# Minibinder swaps against a Vibrio helix-turn-helix regulator

The binder covers a broad surface of a helix-turn-helix transcriptional regulator from Vibrio: two exposed strand edges, the aromatic side chains beside them, and neighbouring helices and loops. All structures and binding outcomes here come from computation, and none has been measured.

Target sequence: MRNNEKLLSLDESTLESVHNRIESLMNGRVGRECAQDWDVPHSTLVTLLHRRSDPKLSMLLKIANAEDVTIDWLATGKDSSAQFVEVPVRKDNVVEVVQYNFQASAGAGCLVVSENPVARFEFSKEWLIRQGLNGKELTIVPVRGDSMEPTLMDEDLMLVEVVKDPKQARDGVCVFRIDDEVLVKRVQYDFASGGYHVTSDNTAYKPFFIGEEFEGRFQLLGRMVRVLQRAKKA

Starting binder, 73 residues: METRPVQPPTKAQREALRELVDQFGDIENFRITIRTADGREITVRIFPQGDDYIVALSAPDGSNAKYYRIPKR

Backbone model:
Amino acid sequence: MRNNEKLLSLDESTLESVHNRIESLMNGRVGRECAQDWDVPHSTLVTLLHRRSDPKLSMLLKIANAEDVTIDWLATGKDSSAQFVEVPVRKDNVVEVVQYNFQASAGAGCLVVSENPVARFEFSKEWLIRQGLNGKELTIVPVRGDSMEPTLMDEDLMLVEVVKDPKQARDGVCVFRIDDEVLVKRVQYDFASGGYHVTSDNTAYKPFFIGEEFEGRFQLLGRMVRVLQRAKKA
Amino acid sequence: METRPVQPPTKAQREALRELVDQFGDIENFRITIRTADGREITVRIFPQGDDYIVALSAPDGSNAKYYRIPKR
């Protein structure tokens, strides 16, 4: 579950009166809790909201300060700095990248399964071109564990280029499957042995080699092209 | 060109919006559509404006859009 989705719900309440704006700031709290948070008498707050009387300026200032809103907006519903000019977005210049259930994708032997998408990301073609990613088949893969620290942290999201030809993804941070396990590691092709040296950027993990003994057990799935989302702030 | 009203986030919304802009603000015209647990979809757009980011929350078709201003760090 994405950590922000429950706080991003669409707001359908009316904001036409100062009382409605105060009620909107309660954000699921009961009146007694808000009165404590706002340092106002509970009975005064309840009476104000029930009787729709004019609030004192001192009460509005306490609420505005506690909720970090301007007195202008709270008192009038308008704020001279509360506008922006929206430039129309050209929708034909976006590329959709879908995040799927990654375990289901690995079980099917590919990174992309069309059922049960988790999220949809839309990137501008202009941004993709600047990243060198225009025209690439892309997906979003979550990182599991700490083996690629500090390069990748647990729960980071990676933008991954889907690899259909293993010859195209011989080096770098790659996503691959060994048996039923999906791994994210640094790989390097070894021409002399015909296999891959696999290392973790976290040096607490031992390197290993993928040679012919992995025939039928190993499948390269994709190559990381960038970290898209950090789960924790740097 | 259309002028859109910006409304203040609640304190809890401000934390969530700050996290979004910190993570995705460097992606120009960023958009993500998330399916919530109750089956609704919410589209988030983030775009820069001066010293701020504008975060728009809407239905996927753009209806019921609400706009919030979050300062750049």
């Amino acid at each position: 579950m994405r950590n922000n989705e429950k706080l991003l719900s669409l707001d359908e309440s009316t904001l036409e009166s100062v009382h409605n704006r105060i009620e909107s700031l309660m954000n699921g709290r009961v009146g007694r809790e808000c009165a404590q948070d706002w340092d106002v008498p509970h009975s005064t707050l309840v009476t104000l909201l029930h009787r729709r009387s004019d609030p004192k300026l001192s009460m509005l200032l306490k609420i505005a300060n506690a909720e970090d809103v301007t007195i202008d907006w709270l008192a009038t519903g308008k704020d001279s700095s509360a506008q922006f000019v929206e430039v129309p977005v050209r929708k034909d210049n976006v590329v959709e990248v879908v995040q799927y259930n990654f375990q289901a994708s690995a079980g099917a032997g590919c990174l992309v399964v069309s059922e049960n998408p988790v999220a949809r990301f839309e990137f501008s073609k202009e941004w993709l071109i600047r990243q060198g990613l225009n025209g690439k088949e892309l997906t979003i893969v979550p990182v599991r564990g700490d083996s690629m620290e500090p390069t990748l942290m647990d729960e980071d999201l990676m933008l991954v280029e889907v690899v259909k030809d293993p010859k195209q993804a011989r080096d770098g941070v790659c996503v691959f499957r060994i048996d039923d396990e999906v791994l994210v590691k640094r790989v390097q092709y070894d021409f002399a042995s015909g296999g891959y040296h696999v290392t973790s950027d976290n040096t607490a993990y031992k390197p290993f080699f993928i040679g012919e003994e992995f025939e039928g057990r190993f499948q390269l799935l994709g190559r990381m092209v960038r970290v898209l989302q950090r789960a924790k702030k740097a | 060109m259309e002028t859109r009203p910006v409304q203040p986030p609640t304190k809890a919304q401000r934390e969530a919006l700050r996290e979004l802009v910190d993570q995705f603000g460097d992606i120009e015209n960023f958009r993500i559509t998330i399916r919530t647990a109750d089956g609704r979809e919410i589209t988030v757009r983030i775009f820069p404006q001066g010293d701020d980011y504008i975060v728009a929350l809407s239905a996927p078709d753009g209806s019921n859009a609400k706009y919030y201003r979050i300062p750049k760090r």

Each round modifies the baseline, meaning the best design so far.

## Round 1: L20S

L20S is predicted to be severely damaging. Binder Leu20, in the helix, has no stable target contact, yet the serine variant cannot be placed reliably on the target. Leucine probably supports the binder's own core, which a small polar side chain would fill poorly. Leu20 stays.

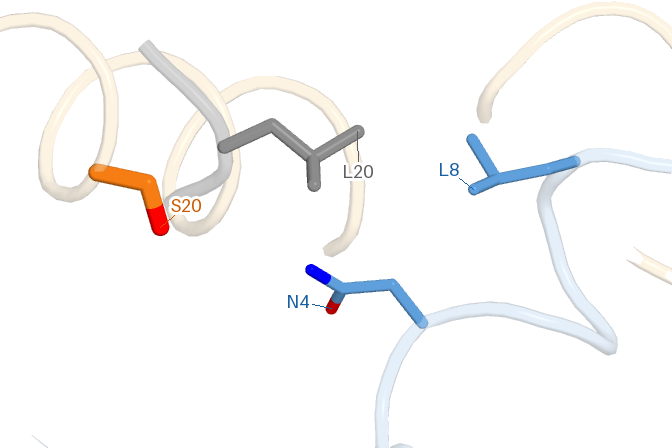
L20S overlaid on the earlier pose near target Asn4 and Leu8, with the old side chain gray, the new one orange and target residues blue. The close-ups each come from a single predicted structure, whose polar contacts are dashed; only those that persist from model to model count as bonds in the text.

## Round 2: S58N

S58N is predicted to be tolerated. Neither residue makes lasting target contact from this spot on the binder's fourth strand. Binder Gln23 and Phe24 lose some contacts around target Gln229, at no evident cost. The baseline is unchanged.

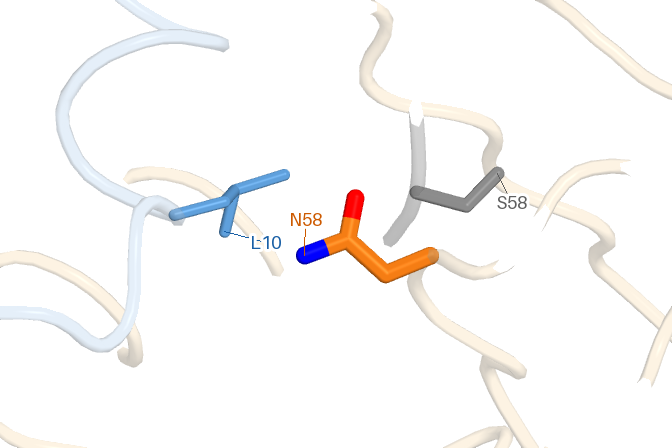
S58N beside target Leu10.

## Round 3: R31P

The R31P variant is expected to be a weaker binder. Arg31, on the binder's second strand, holds target Glu122 through packing, a salt bridge and a backbone hydrogen bond. With proline, the binding arrangement becomes uncertain. Proline lacks both the charge and the backbone NH, so it plausibly disrupts the strand pairing. Arg31 stays.

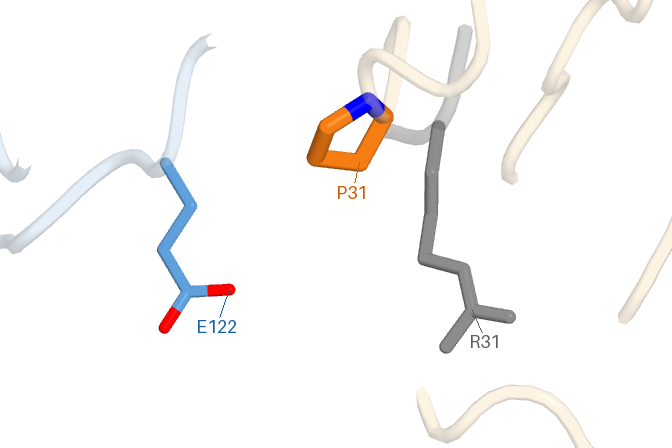
R31P with target Glu122.

## Round 4: I42S

I42S is predicted to be neutral and is not kept. On the binder's third strand, Ile42 only grazes target Leu8, whereas serine rests against it. The binder's N-terminus also slides, with Glu2 pairing to target Val87 instead of Glu86, for no net gain.

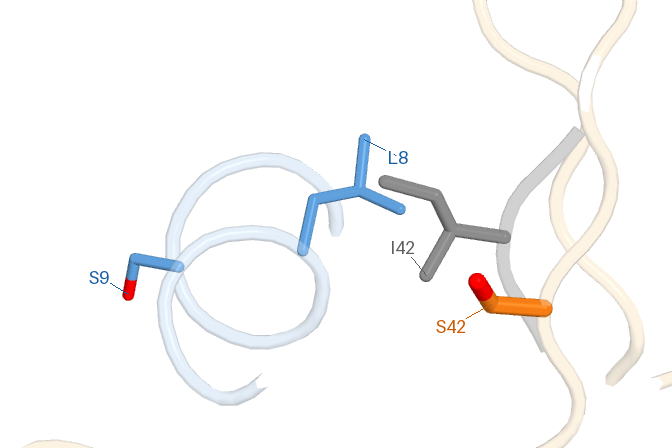
I42S near target Leu8 and Ser9.

## Round 5: N29F and R31L

Together, N29F and R31L are predicted to be highly damaging. Binder loop residue Asn29 only brushes target Glu122, the partner of binder Arg31, and the double variant has no dependable placement. Losing the salt bridge may contribute, but the effects of the two swaps cannot be separated. Both are dropped.

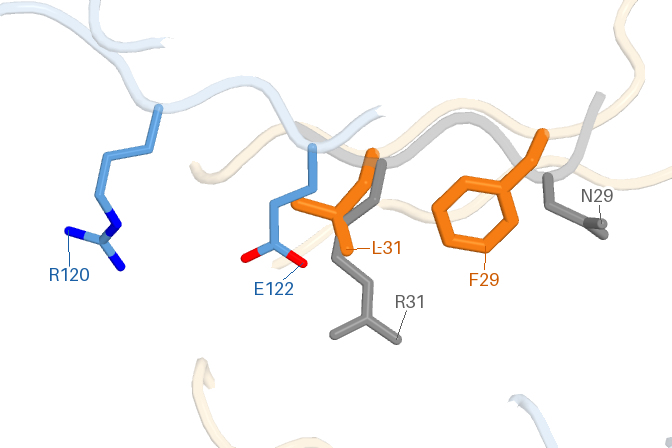
N29F and R31L overlaid on the earlier pose, with target Arg120 and Glu122.

## Round 6: Q23R

Q23R is predicted to be tolerated. In the binder's helix, Gln23 hydrogen-bonds to target Gln229 and the backbone of Arg230. Arginine instead forms a salt bridge and a hydrogen bond with target Glu155, but lies against the positive Arg230. Attraction and repulsion may cancel. The swap is not adopted.

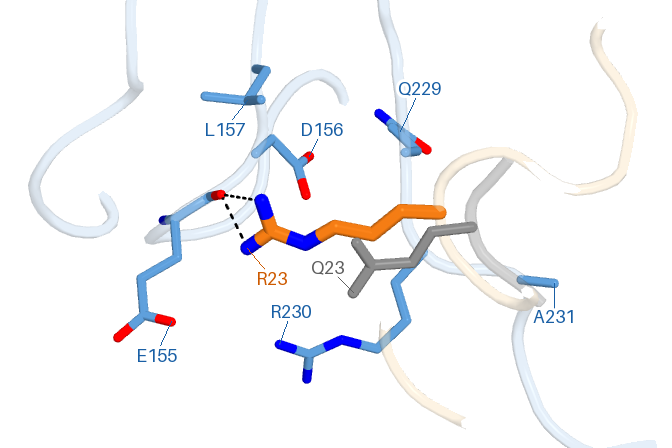
Q23R among target Glu155, Gln229 and Arg230.

## Round 7: F24M

With F24M, predicted binding is essentially unchanged. Binder helix residue Phe24 sits against target Phe121 and Gln229, while methionine meets target Leu228 in a shifted pose. A flexible hydrophobic side chain seems an adequate substitute for the ring, but the baseline keeps Phe24.

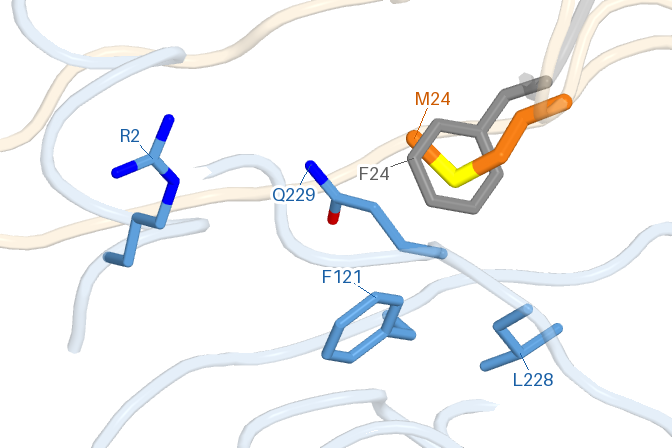
F24M with target Phe121, Leu228 and Gln229.

## Round 8: Y67D

Y67D is predicted to be tolerated. Tyr67, on the binder's fifth strand, leans on target Phe84 and hydrogen-bonds to Glu86. Aspartate only skims target Val85 and Val87. The pose shifts and the binder's N-terminus finds new partners, which may offset the loss. Tyr67 is retained.

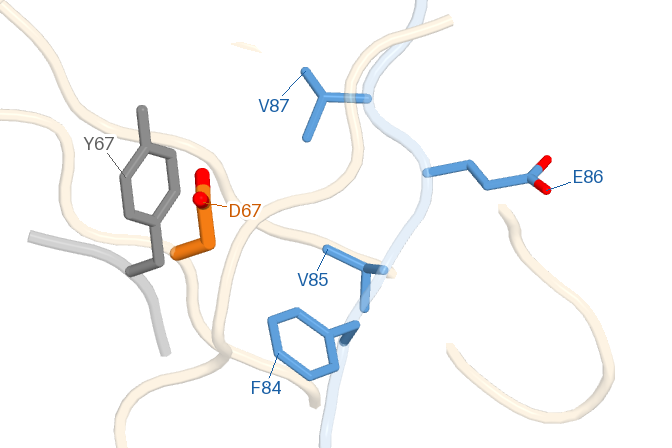
Y67D beside target Phe84 through Val87.

## Round 9: I27P

I27P is expected to give a weaker binder. From a binder loop, Ile27 nestles against target Phe123 and Trp127, whereas proline keeps no lasting contact. Binder Gln23, Thr33 and Gln49 each lose a contact too. Proline probably covers the aromatic patch poorly and constrains the loop. Ile27 stays.

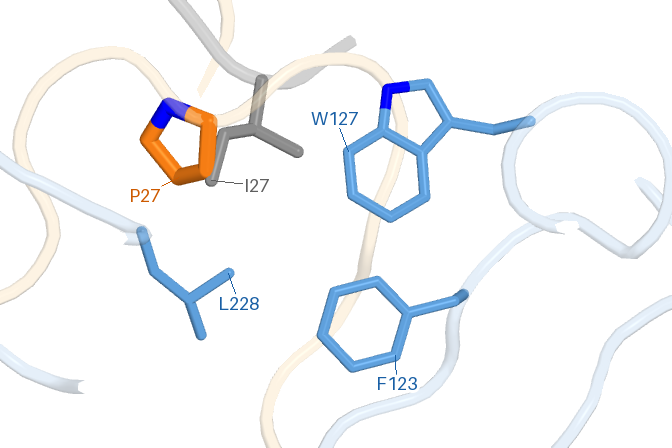
I27P near target Phe123, Trp127 and Leu228.

## Round 10: F24D

F24D is predicted to be severely damaging and is discarded. The binder loses the ring that meets target Phe121 and Gln229, and no reliable complex emerges. Since methionine is tolerated here, the likely problem is a short, charged side chain in a largely hydrophobic site.

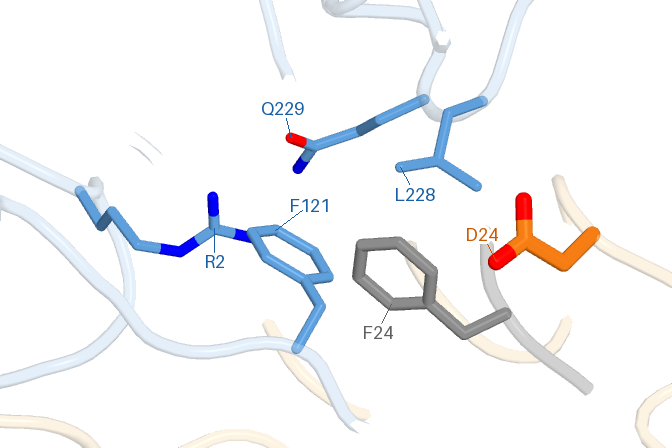
F24D overlaid on the earlier pose, with target Phe121, Leu228 and Gln229.

## Round 11: E2N and R45L

The pair E2N and R45L is predicted to be neutral. In the binder's first strand, Asn2 pairs with target Val87 where Glu2 pairs with Glu86, a backbone interaction open to either side chain. On the third strand, Leu45 gives up Arg45's salt bridge to target Glu86, suggesting that it is dispensable in this setting. Neither swap is kept.

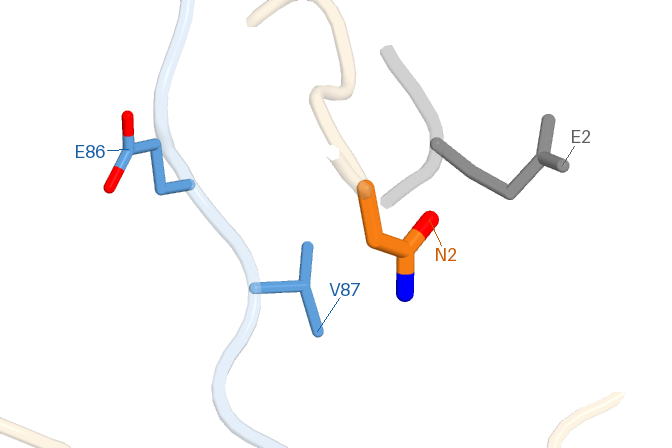
E2N with target Glu86 and Val87.

## Round 12: T3I

T3I is predicted to be advantageous and enters the baseline. Thr3, on the binder's first strand, touches target Gln83. Isoleucine instead lies against target Phe84 and Glu86 as the pose shifts and binder Glu2 pairs with target Val87.

A similar slide brings no gain in rounds 4, 7 and 8, so the benefit probably comes from isoleucine itself. It keeps threonine's strand-friendly branching while offering more nonpolar surface to the aromatic ring.

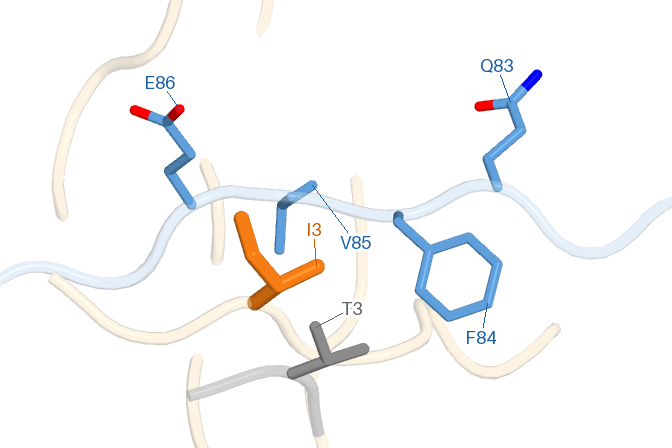
T3I alongside target Gln83 through Glu86.

## Round 13: Q23D

Adding Q23D is expected to make a stronger binder, and the swap is carried forward. Both residues rest on target Gln229 from the binder's helix, while binder Arg14 loses a salt bridge to target Asp68. These contacts do not explain the gain. A negative charge may suit the basic surroundings, including target Arg230, which would fit arginine's lack of benefit here.

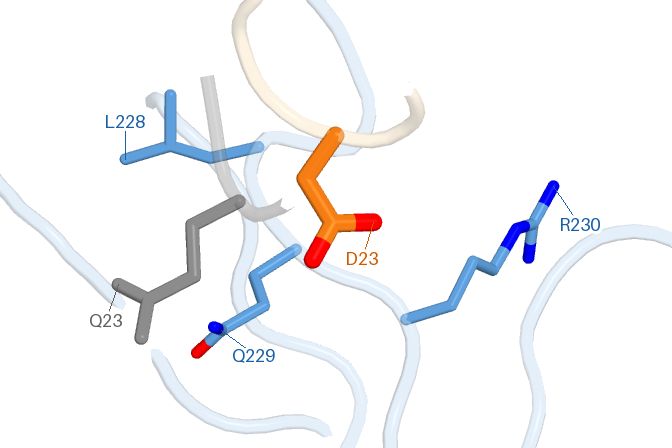
Q23D near target Leu228, Gln229 and Arg230.

## Round 14: I32V and K66R

I32V with K66R is predicted to be advantageous, and both join the baseline. On the binder's second strand, the smaller valine keeps target Phe121 and trades target Ala119 for the target's Met1. On the fifth strand, Lys66 has no stable contact, and arginine just reaches target Asp11 and Glu12.

Elsewhere, binder Ala16 and Ile42 settle against target Leu7 and Leu8, and binder Asp23 gains a salt bridge to target Arg2, though binder Glu28 loses a hydrogen bond to target Ser124. Closer engagement of the target's N-terminus may explain the gain, but neither swap can be credited alone.

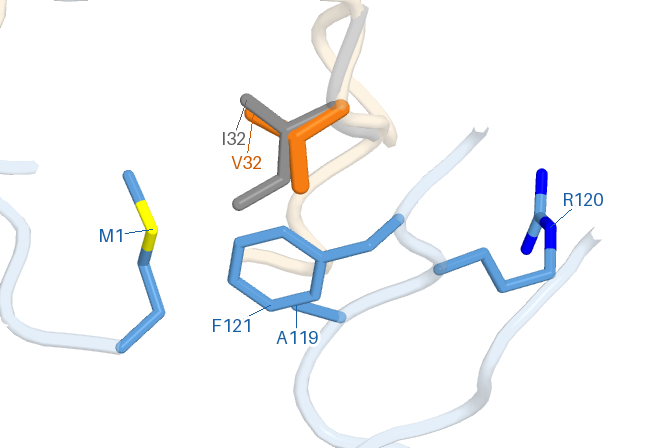
I32V with the old binder overlaid on the new pose, near target Met1, Ala119 and Phe121.

## Round 15: T10S

T10S is predicted to be tolerated. Binder loop residue Thr10 touches target Leu25 and Val69, while serine keeps only Leu25. Threonine's extra methyl group appears to matter little, and the baseline stands.

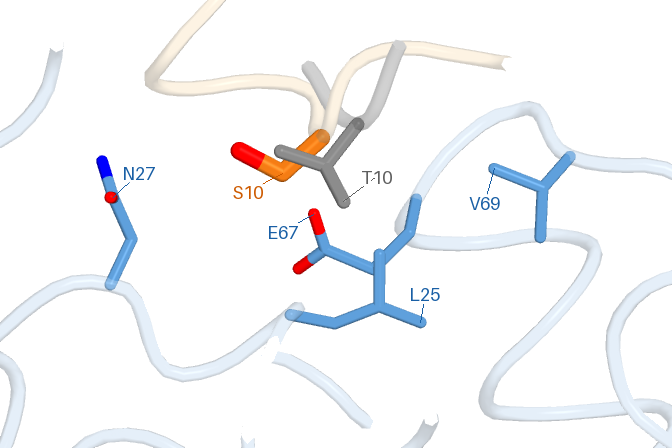
T10S with target Leu25 and Val69.

## Round 16: A12V and D26Q

The variant carrying A12V and D26Q is expected to be a weaker binder. Binder helix position 12 contacts target Asn27 either way. In the binder's loop, Asp26 forms a salt bridge with target Arg226, whereas glutamine merely grazes target Trp127, and neighbouring Ile27 loses Arg226 as well. The missing charge pair is a plausible cause, though neither swap is tested alone. Both are dropped.

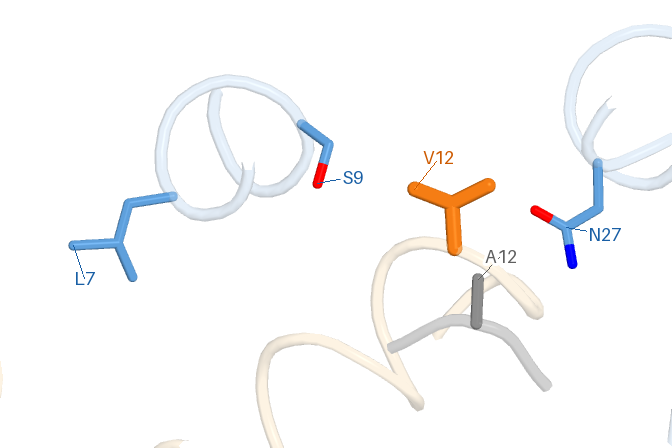
A12V near target Leu7, Ser9 and Asn27.

## Round 17: T36N

T36N is predicted to be neutral and is not kept. Thr36, on the binder's second strand, has no persistent target contact, and asparagine only brushes target Asn3 and Leu8. The position appears peripheral.

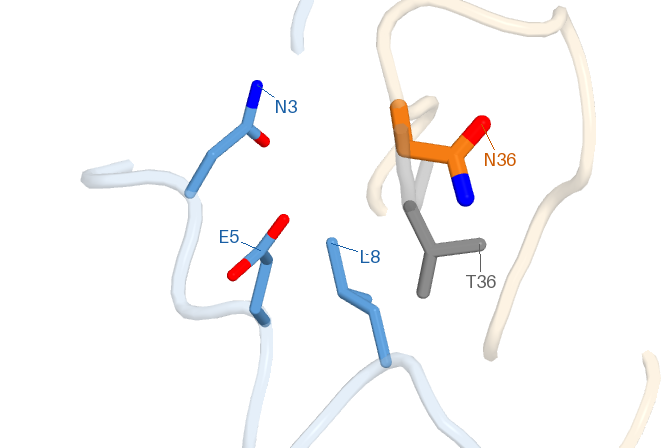
T36N near target Asn3, Glu5 and Leu8.

## Round 18: R4Y

R4Y is predicted to be tolerated. In the binder's first strand, both residues form a backbone hydrogen bond with target Val85 and lie against Val87. Strand pairing probably matters more here than the choice between these side chains. Arg4 stays.

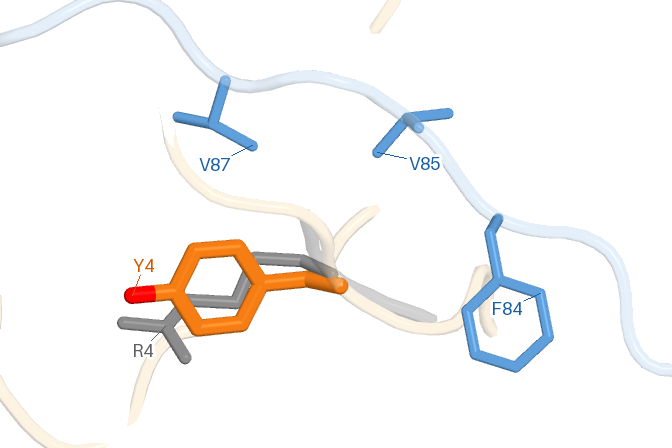
R4Y with target Phe84, Val85 and Val87.

## The resulting design: T3I, Q23D, I32V and K66R

The best design carries these four swaps. It is expected to be a much stronger binder than the start, and its interface is modelled with confidence.

Final sequence: MEIRPVQPPTKAQREALRELVDDFGDIENFRVTIRTADGREITVRIFPQGDDYIVALSAPDGSNARYYRIPKR

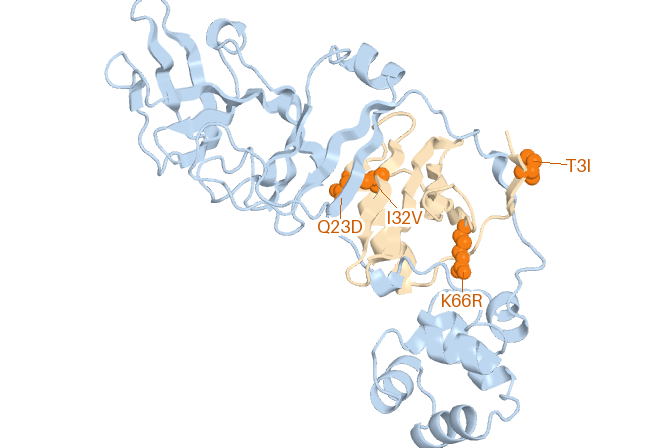
The final complex, with the target pale blue, the binder pale orange and the side chains changed from the start as orange spheres.

## What this target wants from a binder

The predictions favor backbone pairing along both target strand edges. Binder residues 2, 4 and 6 pair with target Val87, Val85 and Gln83, and isoleucine is preferred over threonine at binder position 3, against target Phe84. Binder residues 31, 33 and 35 pair with target Glu122, Arg120 and Val118, with Arg31 adding a salt bridge.

They also favor hydrophobic cover for target Phe121, Phe123 and Trp127. The binder supplies this with a large nonpolar residue at 24, along with Ile27, Phe30 and Val32, the last tested only together with Arg66. Around this patch, acidic side chains appear to suit the target's arginines: binder Asp23, Asp26 and Glu28 meet target Arg2, Arg226 and Arg130, respectively.

In the binder, the predictions argue against proline at 27 or 31, aspartate at 24, and the combinations N29F with R31L and A12V with D26Q, each of which removes a salt-bridging residue. They also favor leucine over serine at 20, where the side chain probably supports the fold that presents the interface.